Engineer: What surface does this minibinder cover on its target, a nitroreductase domain-containing protein from Pseudomonadota?

The target: MPRKWGAPHIDFTDSYVLPRTIRMPECSFLETLNARRTAVGGPLDLDDLSSLLWHSMLLRERKYDGRFGIPWESRSAPSGGGLHPIEVLCLSLGERERDGLYRGKDHALLKMHGGQRARALNTASVAELTGATAGTTLQFVADWSKLTACYENAESLLWRDSGALTACICLVAASLKLTAAPLGRIGTDILRAAGIREPFVGAGAVHVGKLNACIGSSC

The starting binder: SEEEDALLDALVEAGMSPEEVVDAIFAFHGIDDPELREFMLEFFKNLMAEGGGFDNEAFVKFVENYEGSIDDASAIINSLFKFRRLARR

Backbone model:
């Protein structure tokens, strides 16, 4: 029998509506596929972060008559049963103050109570995993209770959804001339530092940066 | 920033001691916090040691217990990793 599900609460201190001037990719789809590489880059400005999140994470549609009474969602990445259990916590490296949990329904960032601690832990983790000291990490935040309410094999579905979202973010990044590097971490410790509690768990991360022009005369 | 990058490049080229590097980074950020400096100096020495590396357990414990500015800690950590990247190129 499916368990009763209600959207779990996430505490936050403030919200920021991201810019709605969205940059459009200028590459063909095949050019994007061929250009996608695991790489790190420079600082990611707010407009580029906003465009990346718009194209990869924006909530396009929601239907309230979904399976087991759970709403169906449509977003760029596919998700089993239309559940979309994964949101992203944005953590900048350096001095940026525009960190937060992305809310796809209103294109906004939610400022977490523990955001400063999460950013400190992420800064060291990303530098150690990739060498990057600039850019913004998209830490995956999965609602485990949403998956277990619908499916007995929730773990398999979580990792399939994480993989699909990772690929989607990487392809969108390439199409916008940004760098993307999937991280070899689950990241639940990052969530806990931010104040994001059970039933949320980490489900991977992607580090995004600005594709830098070459330094010197040859570029 | 370009100013920070130039400072770190100069420190790498000059072959400064760990103490000199840490002091220069703290001065650049305008941070005067002896507790933070003591941790960061020891952390940095381990980070740069031959065969050494990132002591994640120590860093997590410090962040959990540190009562000063976490944003200052983040800024210093970022600069130390920038230094390591430049020194390894």
């Amino acid at each position: 029998m499916p368990r009763k599900w209600g959207a779990p609460h996430i505490d936050f201190t403030d919200s920021y509506v991201l810019p709605r001037t969205i940059r459009m990719p200028e590459c063909s789809f095949l050019e994007t596929l061929n250009a996608r590489r695991t790489a790190v880059g420079g600082p990611l400005d707010l407009d580029d972060l906003s465009s990346l999140l718009w194209h990869s994470m924006l909530l396009r549609e929601r239907k309230y008559d979904g399976r087991f009474g759970i709403p169906w969602e449509s977003r760029s990445a596919p998700s089993g049963g239309g559940l979309h259990p994964i949101e992203v916590l944005c953590l900048s490296l350096g001095e940026r103050e525009r960190d937060g949990l992305y809310r796809g329904k209103d294109h906004a960032l939610l400022k977490m109570h523990g955001g400063q601690r999460a950013r400190a832990l992420n800064t060291a983790s990303v530098a150690e995993l990739t060498g990057a000291t600039a850019g913004t990490t998209l830490q995956f935040v999965a609602d485990w209770s949403k998956l277990t309410a619908c499916y007995e094999n929730a773990e398999s579905l979580l990792w399939r959804d994480s993989g699909a979202l990772t690929a989607c973010i990487c392809l969108v990044a390439a199409s916008l001339k940004l760098t993307a590097a999937p991280l070899g971490r689950i990241g639940t410790d990052i969530l806990r530092a931010a104040g994001i509690r059970e039933p949320f768990v980490g489900a991977g991360a992607v580090h995004v940066g600005k594709l830098n022009a070459c330094i010197g005369s040859s570029c | 920033s370009e100013e920070e990058d130039a400072l770190l490049d100069a420190l790498v080229e000059a072959g400064m001691s760990p103490e000199e590097v840490v002091d220069a980074i703290f001065a650049f950020h305008g941070i005067d916090d002896p507790e933070l400096r003591e941790f960061m100096l020891e952390f940095f020495k381990n980070l740069m040691a031959e065969g050494g590396g990132f002591d994640n357990e120590a860093f997590v414990k410090f962040v959990e217990n540190y009562e000063g500015s976490i944003d200052d800690a983040s800024a210093i950590i970022n600069s130390l990793f920038k230094f390591r990247r430049l020194a390894r190129r």

Analyst: It covers a helical face running from Gln116 to Glu128, plus nearby loops, mainly using its own helices 4 and 5. Every residue we discuss above 89 is the target's. All structures and binding outcomes here are computed predictions, not measurements.

Engineer: Is isoleucine 77 to serine an upgrade?

Analyst: No, a large predicted downgrade. Ile77, on helix 5, rests against the target's Ala124, and with serine no reliable binding arrangement emerges. A small polar group probably cannot replace that nonpolar contact.

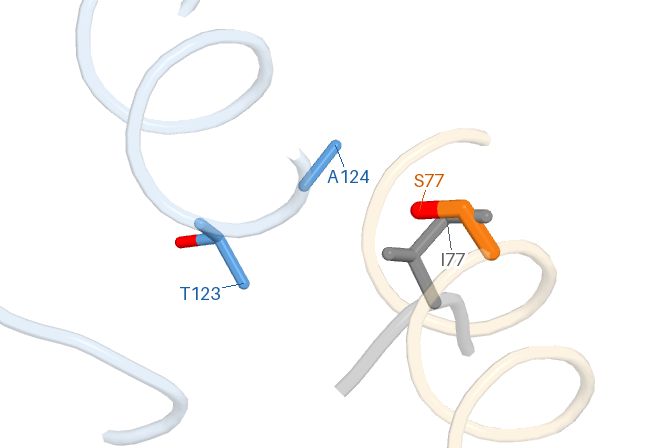
Isoleucine 77 to serine near Thr123 and Ala124, with the old side chain gray, the new orange and target residues blue. In every panel, a dashed line is a polar contact in that particular model; the text counts only contacts that most of the models share.

Engineer: Your verdict on tyrosine 66 to glutamate with isoleucine 77 to tyrosine: help, hindrance or neither?

Analyst: A major hindrance, as modelled. The binder's loop residue Tyr66 only grazes Arg117, while Ile77 meets Ala124. The variant has no dependable placement. Tyrosine may be too bulky at 77, though either mutation could be responsible.

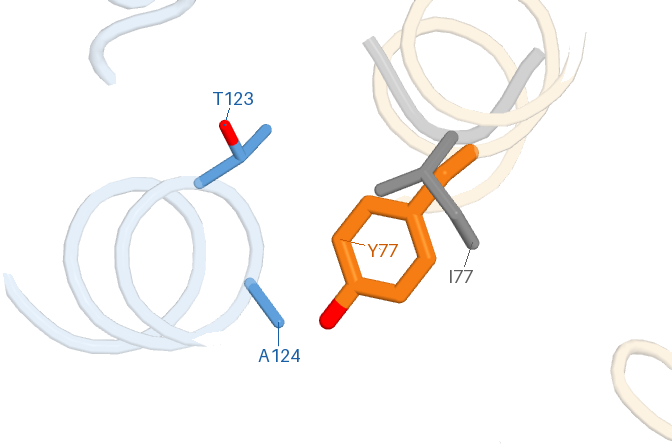
Isoleucine 77 to tyrosine beside target Thr123 and Ala124.

Engineer: True or false: with isoleucine 70 to tryptophan, the binder no longer binds as well as the current lead.

Analyst: True, predicted binding is far weaker. On helix 5, Trp70 keeps isoleucine's contacts with Gln116 and Arg117 and adds Ala120. The binder's Ile77 gains contacts, but its Val63 loses Leu121 and a backbone hydrogen bond to Arg117. The large ring may shift how the binder sits.

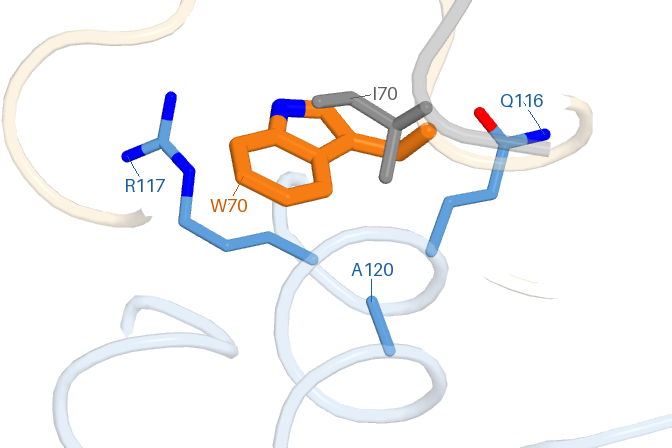
Isoleucine 70 to tryptophan near target Gln116, Arg117 and Ala120.

Engineer: Is aspartate 71 to alanine an upgrade?

Analyst: No, a steep computed downgrade. Asp71, on helix 5, hydrogen-bonds to Gln116 and forms a salt bridge with Arg119. Alanine merely brushes Gln116, suggesting that this polar, positive patch needs the carboxylate.

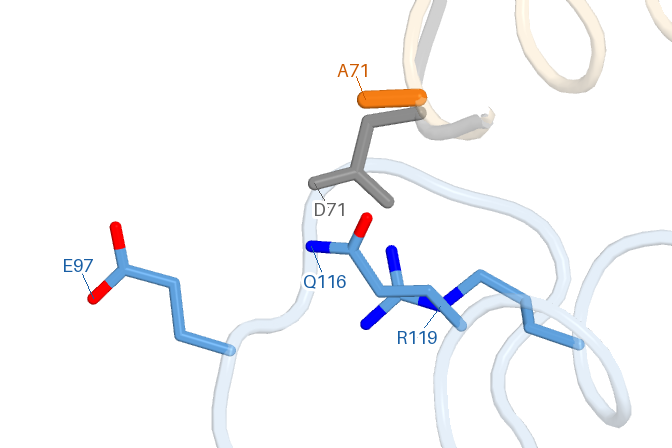
Aspartate 71 to alanine near target Gln116 and Arg119.

Engineer: Help, hindrance or neither: phenylalanine 54 to tyrosine, valine 63 to asparagine and lysine 82 to threonine?

Analyst: A severe predicted hindrance. In the current lead, loop residue Phe54 touches Ala124 and Glu128, Val63 on helix 4 meets Arg117 and Leu121, and Lys82 on helix 5 meets Thr133. The variant finds no convincing fit. Polar asparagine may suit Leu121 poorly, but this step doesn't isolate it.

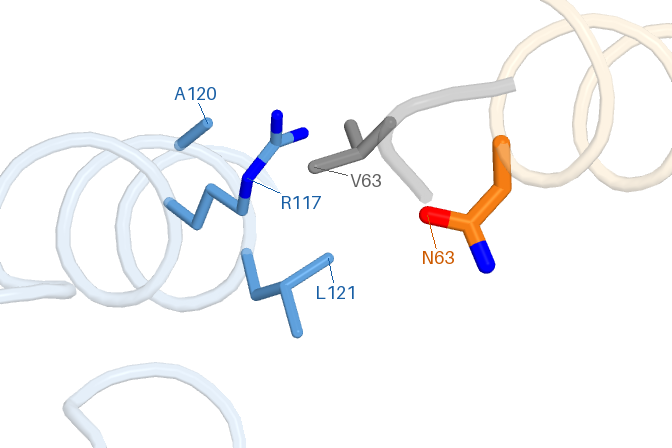
Valine 63 to asparagine, overlaid on the earlier pose, near target Arg117 and Leu121.

Engineer: True or false: phenylalanine 54 to tyrosine with isoleucine 70 to tyrosine weakens binding.

Analyst: False; it is predicted to bind better and becomes the current lead. Tyr54 retains Ala124 and Glu128, and Tyr70 retains Gln116 and Arg117. The binder's Ile77 gains Thr123, while Val63 loses its backbone hydrogen bond. Tyrosine's polar-tipped ring may suit these long polar neighbours, but neither mutation earns the credit alone.

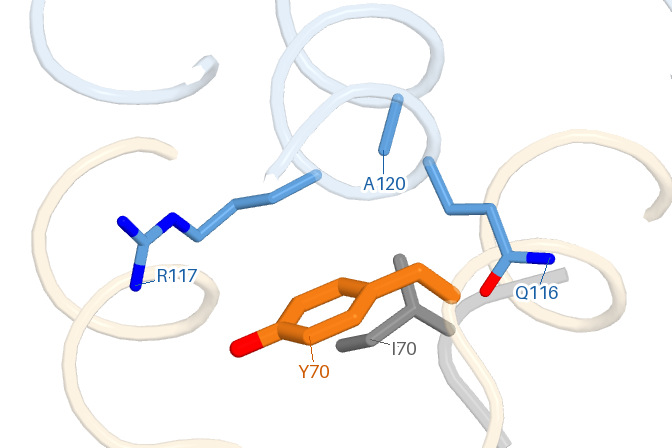
Isoleucine 70 to tyrosine beside target Gln116 and Arg117.

Engineer: Is arginine 85 to asparagine an upgrade?

Analyst: Yes, a predicted upgrade, and it carries forward. Near the end of helix 5, Arg85 touches and hydrogen-bonds to Thr133, whereas Asn85 bonds to the backbone of Gly131. A short amide seems to fit this target loop better.

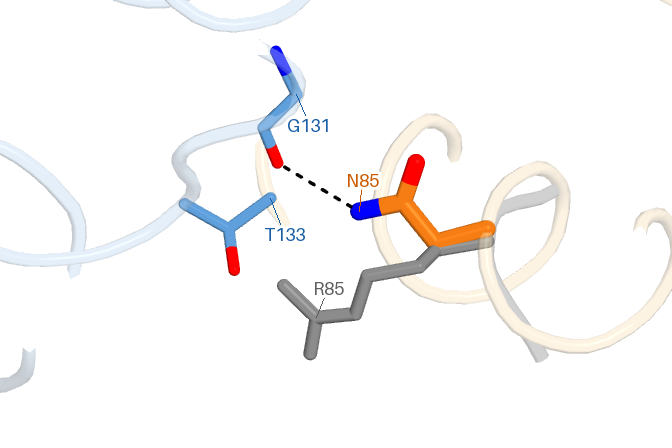
Arginine 85 to asparagine near target Gly131 and Thr133.

Engineer: What is your verdict on tyrosine 70 to valine, phenylalanine 81 to leucine and lysine 82 to arginine?

Analyst: A large hindrance to modelled binding. All three keep their partners, including Ala124, Ala127 and Glu128 for position 81. Despite gains elsewhere, helix 5 loses contacts: Ser74 with Ala120's backbone, Ile77 with Thr123, and Asn78 with Gly94. Perhaps the two rings help seat that helix, though arginine could also matter.

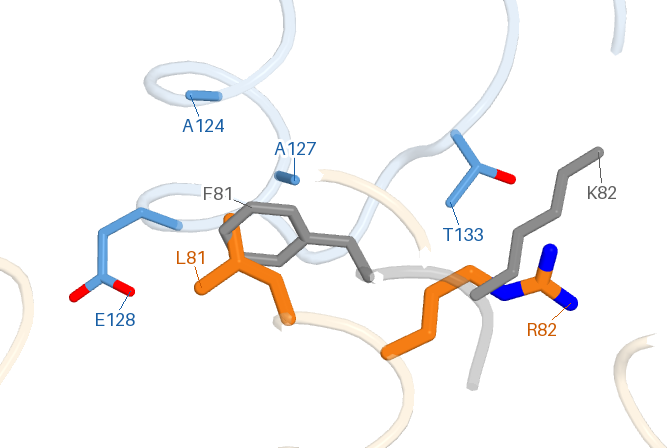
Phenylalanine 81 to leucine and lysine 82 to arginine near target Ala124, Ala127, Glu128 and Thr133.

Engineer: True or false: binding falls with aspartate 71 to asparagine, asparagine 78 to arginine and arginine 84 to tyrosine.

Analyst: True, it is expected to bind less well. Along helix 5, position 71 loses its salt bridge to Arg119, and 84 its bridge to Glu128. Arg78 trades asparagine's hydrogen bond with Thr133's backbone for a bridge to Glu95, which apparently doesn't compensate.

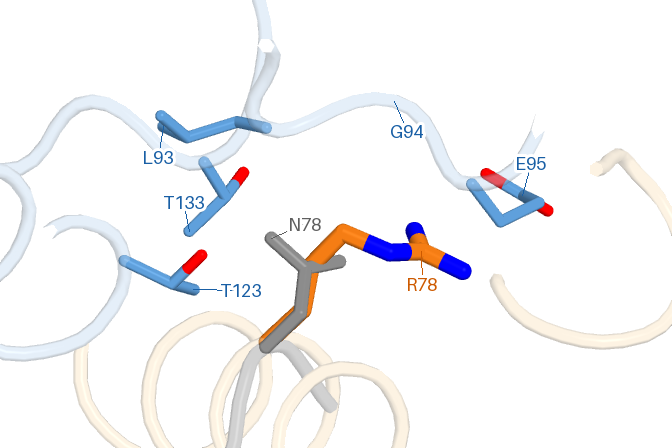
Asparagine 78 to arginine near target Gly94, Glu95 and Thr133.

Engineer: Is aspartate 71 to glutamate with arginine 84 to asparagine an upgrade?

Analyst: No, a computed downgrade. Glu71 keeps the charge but loses Arg96 and Arg119, only skimming Gln116, and Asn84 loses the bridge to Glu128. Length may matter alongside charge at 71, although the two effects aren't separated.

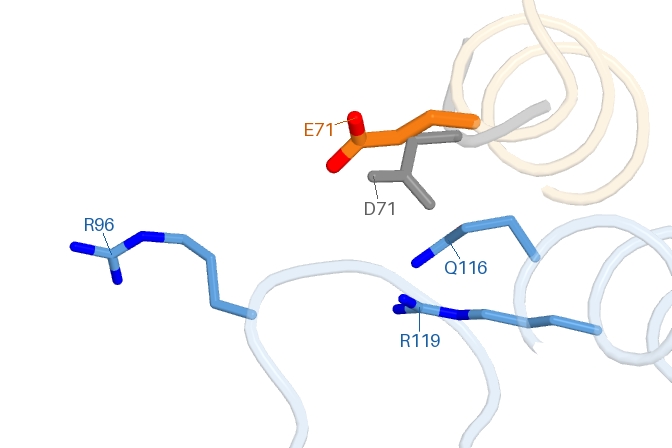
Aspartate 71 to glutamate near target Arg96, Gln116 and Arg119.

Engineer: Does tyrosine 70 to tryptophan help, hinder or do neither?

Analyst: It hinders predicted binding. Trp70 again adds Ala120 to Gln116 and Arg117. This time the binder's Val63 regains its backbone hydrogen bond, so that bond doesn't track the outcomes. Tryptophan may simply be oversized here.

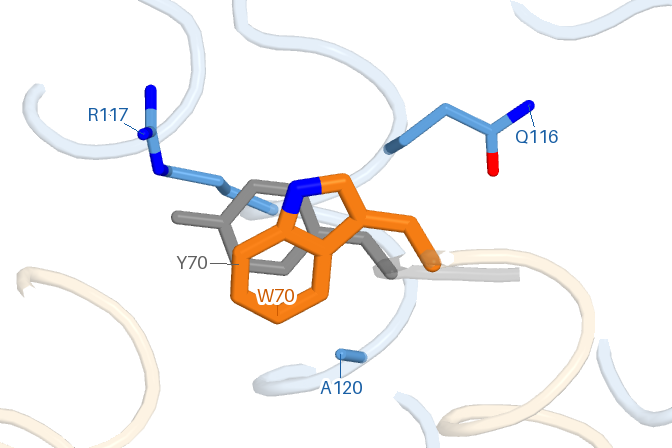
Tyrosine 70 to tryptophan beside target Gln116, Arg117 and Ala120.

Engineer: True or false: tyrosine 70 to leucine with phenylalanine 81 to lysine binds less well than the current lead.

Analyst: True, far less well in the predictions, with no trustworthy bound structure. The step removes the ring against Gln116 and Arg117 and the one over Ala124 and Ala127. Burying a charge against those alanines is plausibly costly.

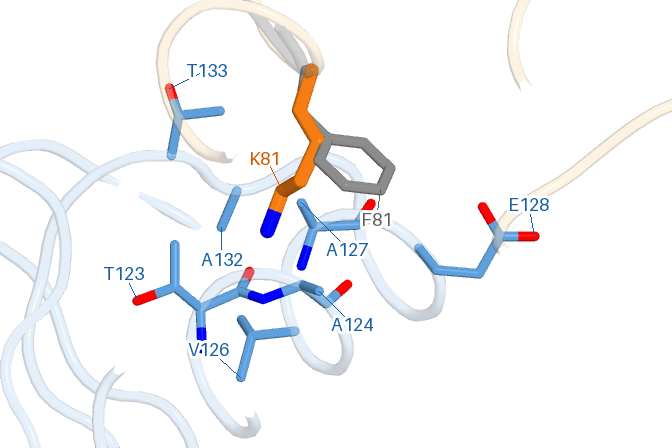
Phenylalanine 81 to lysine, overlaid on the earlier pose, near target Ala124, Ala127 and Glu128.

Engineer: Are tyrosine 70 to aspartate, asparagine 78 to serine and phenylalanine 81 to threonine an upgrade?

Analyst: No, a large predicted downgrade, and the binder's placement is uncertain. These smaller polar residues probably cannot cover the target helix as the rings do, and serine may not reach Thr133's backbone. Their individual shares are unknown.

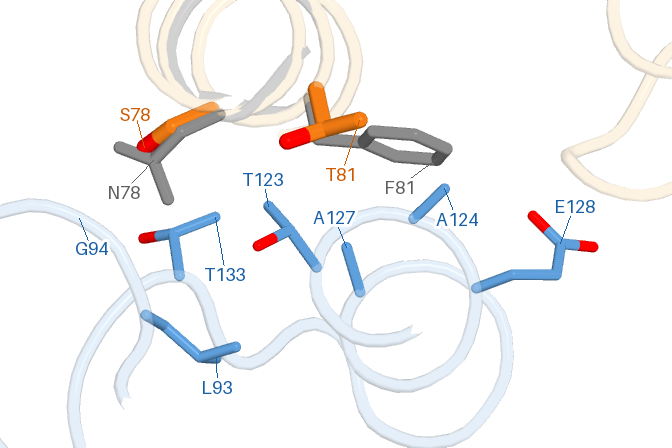
Phenylalanine 81 to threonine and asparagine 78 to serine, overlaid on the earlier pose, near target Gly94, Ala124, Ala127 and Thr133.

Engineer: Your verdict on tyrosine 54 to glycine: help, hindrance or neither?

Analyst: Neither, really; computed binding is about the same, so Tyr54 stays. The ring's packing against Ala124 and Glu128 disappears, as does Arg84's salt bridge. However, Gly54's backbone hydrogen-bonds to Glu128, and the binder's Asn56 engages Ala124, so the loop appears to compensate.

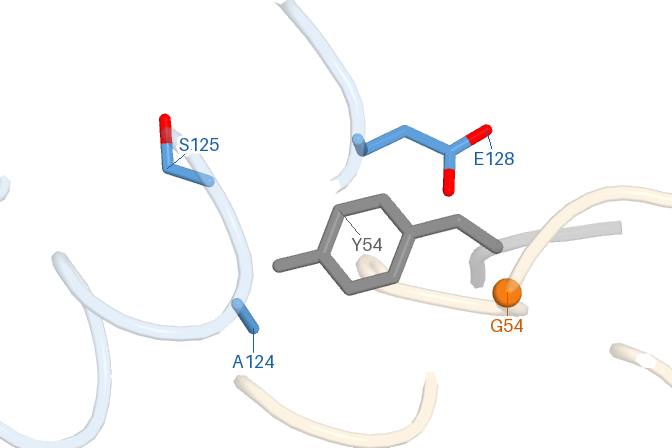
Tyrosine 54 to glycine near target Ala124, Ser125 and Glu128.

Engineer: True or false: binding weakens with phenylalanine 59 to leucine, serine 69 to aspartate and serine 74 to threonine.

Analyst: False; predicted binding improves, and all three carry forward. On helix 4, Leu59 keeps Leu121 but gives up Ala120 and Ala124. Loop position 69 has no lasting contact either way. On helix 5, Thr74 keeps serine's hydrogen bond to Ala120's backbone and adds packing against Arg119 and Thr123. The binder's Val60 also gains Leu121, and Ile77 gains Ala120. Threonine's extra methyl may fill a gap, but the gain belongs to the set.

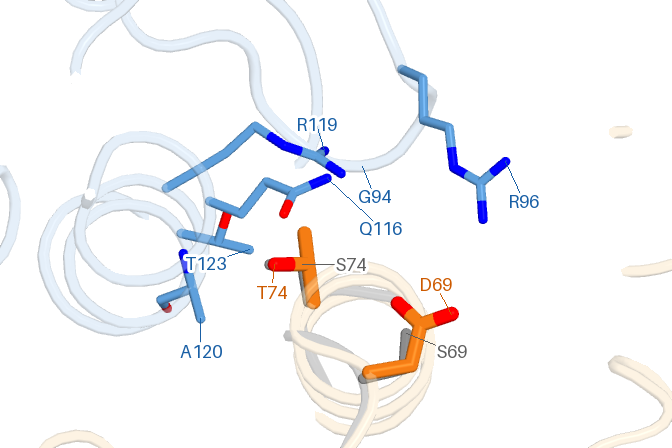
Serine 74 to threonine and serine 69 to aspartate, with target Arg119, Ala120 and Thr123.

Engineer: Which design is best overall?

Analyst: That one, predicted to bind far better than the start. It carries Tyr54, Leu59, Asp69, Tyr70, Thr74 and Asn85.

Its sequence: SEEEDALLDALVEAGMSPEEVVDAIFAFHGIDDPELREFMLEFFKNLMAEGGGYDNEALVKFVENYEGDYDDATAIINSLFKFRNLARR

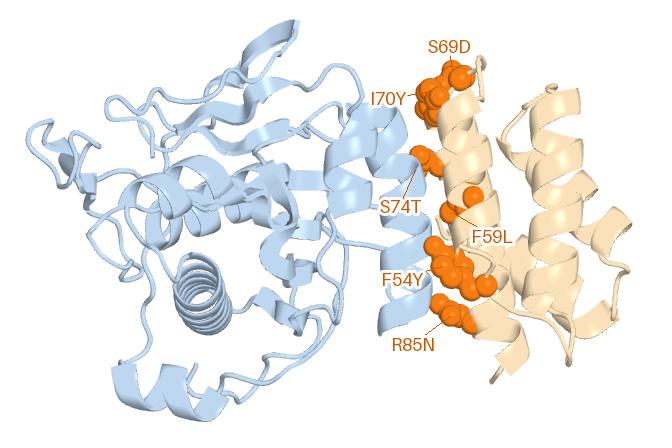
The final complex, with the target pale blue, the binder pale orange and side chains that differ from the start as orange spheres.

Engineer: What does this target want from a binder?

Analyst: The predictions favor an interface carried by helix 5, with nonpolar Ile77 and aromatic Phe81 over the target's alanines, and helix 4's Leu59 and Val60 against Leu121. Around that core they favor a short acid at 71 facing Arg119, arginine at 84 facing Glu128, and asparagines at 78 and 85 bonding to loop backbone. Tyrosine at 70 and threonine at 74 belong to favored combinations, while 54 tolerates losing its ring.

Single mutations argue against tryptophan at 70, alanine at 71 and serine at 77. Combined steps suggest, less directly, avoiding a bulky ring at 77, smaller or charged residues at 81, and giving up the salt bridges at 71 and 84 together.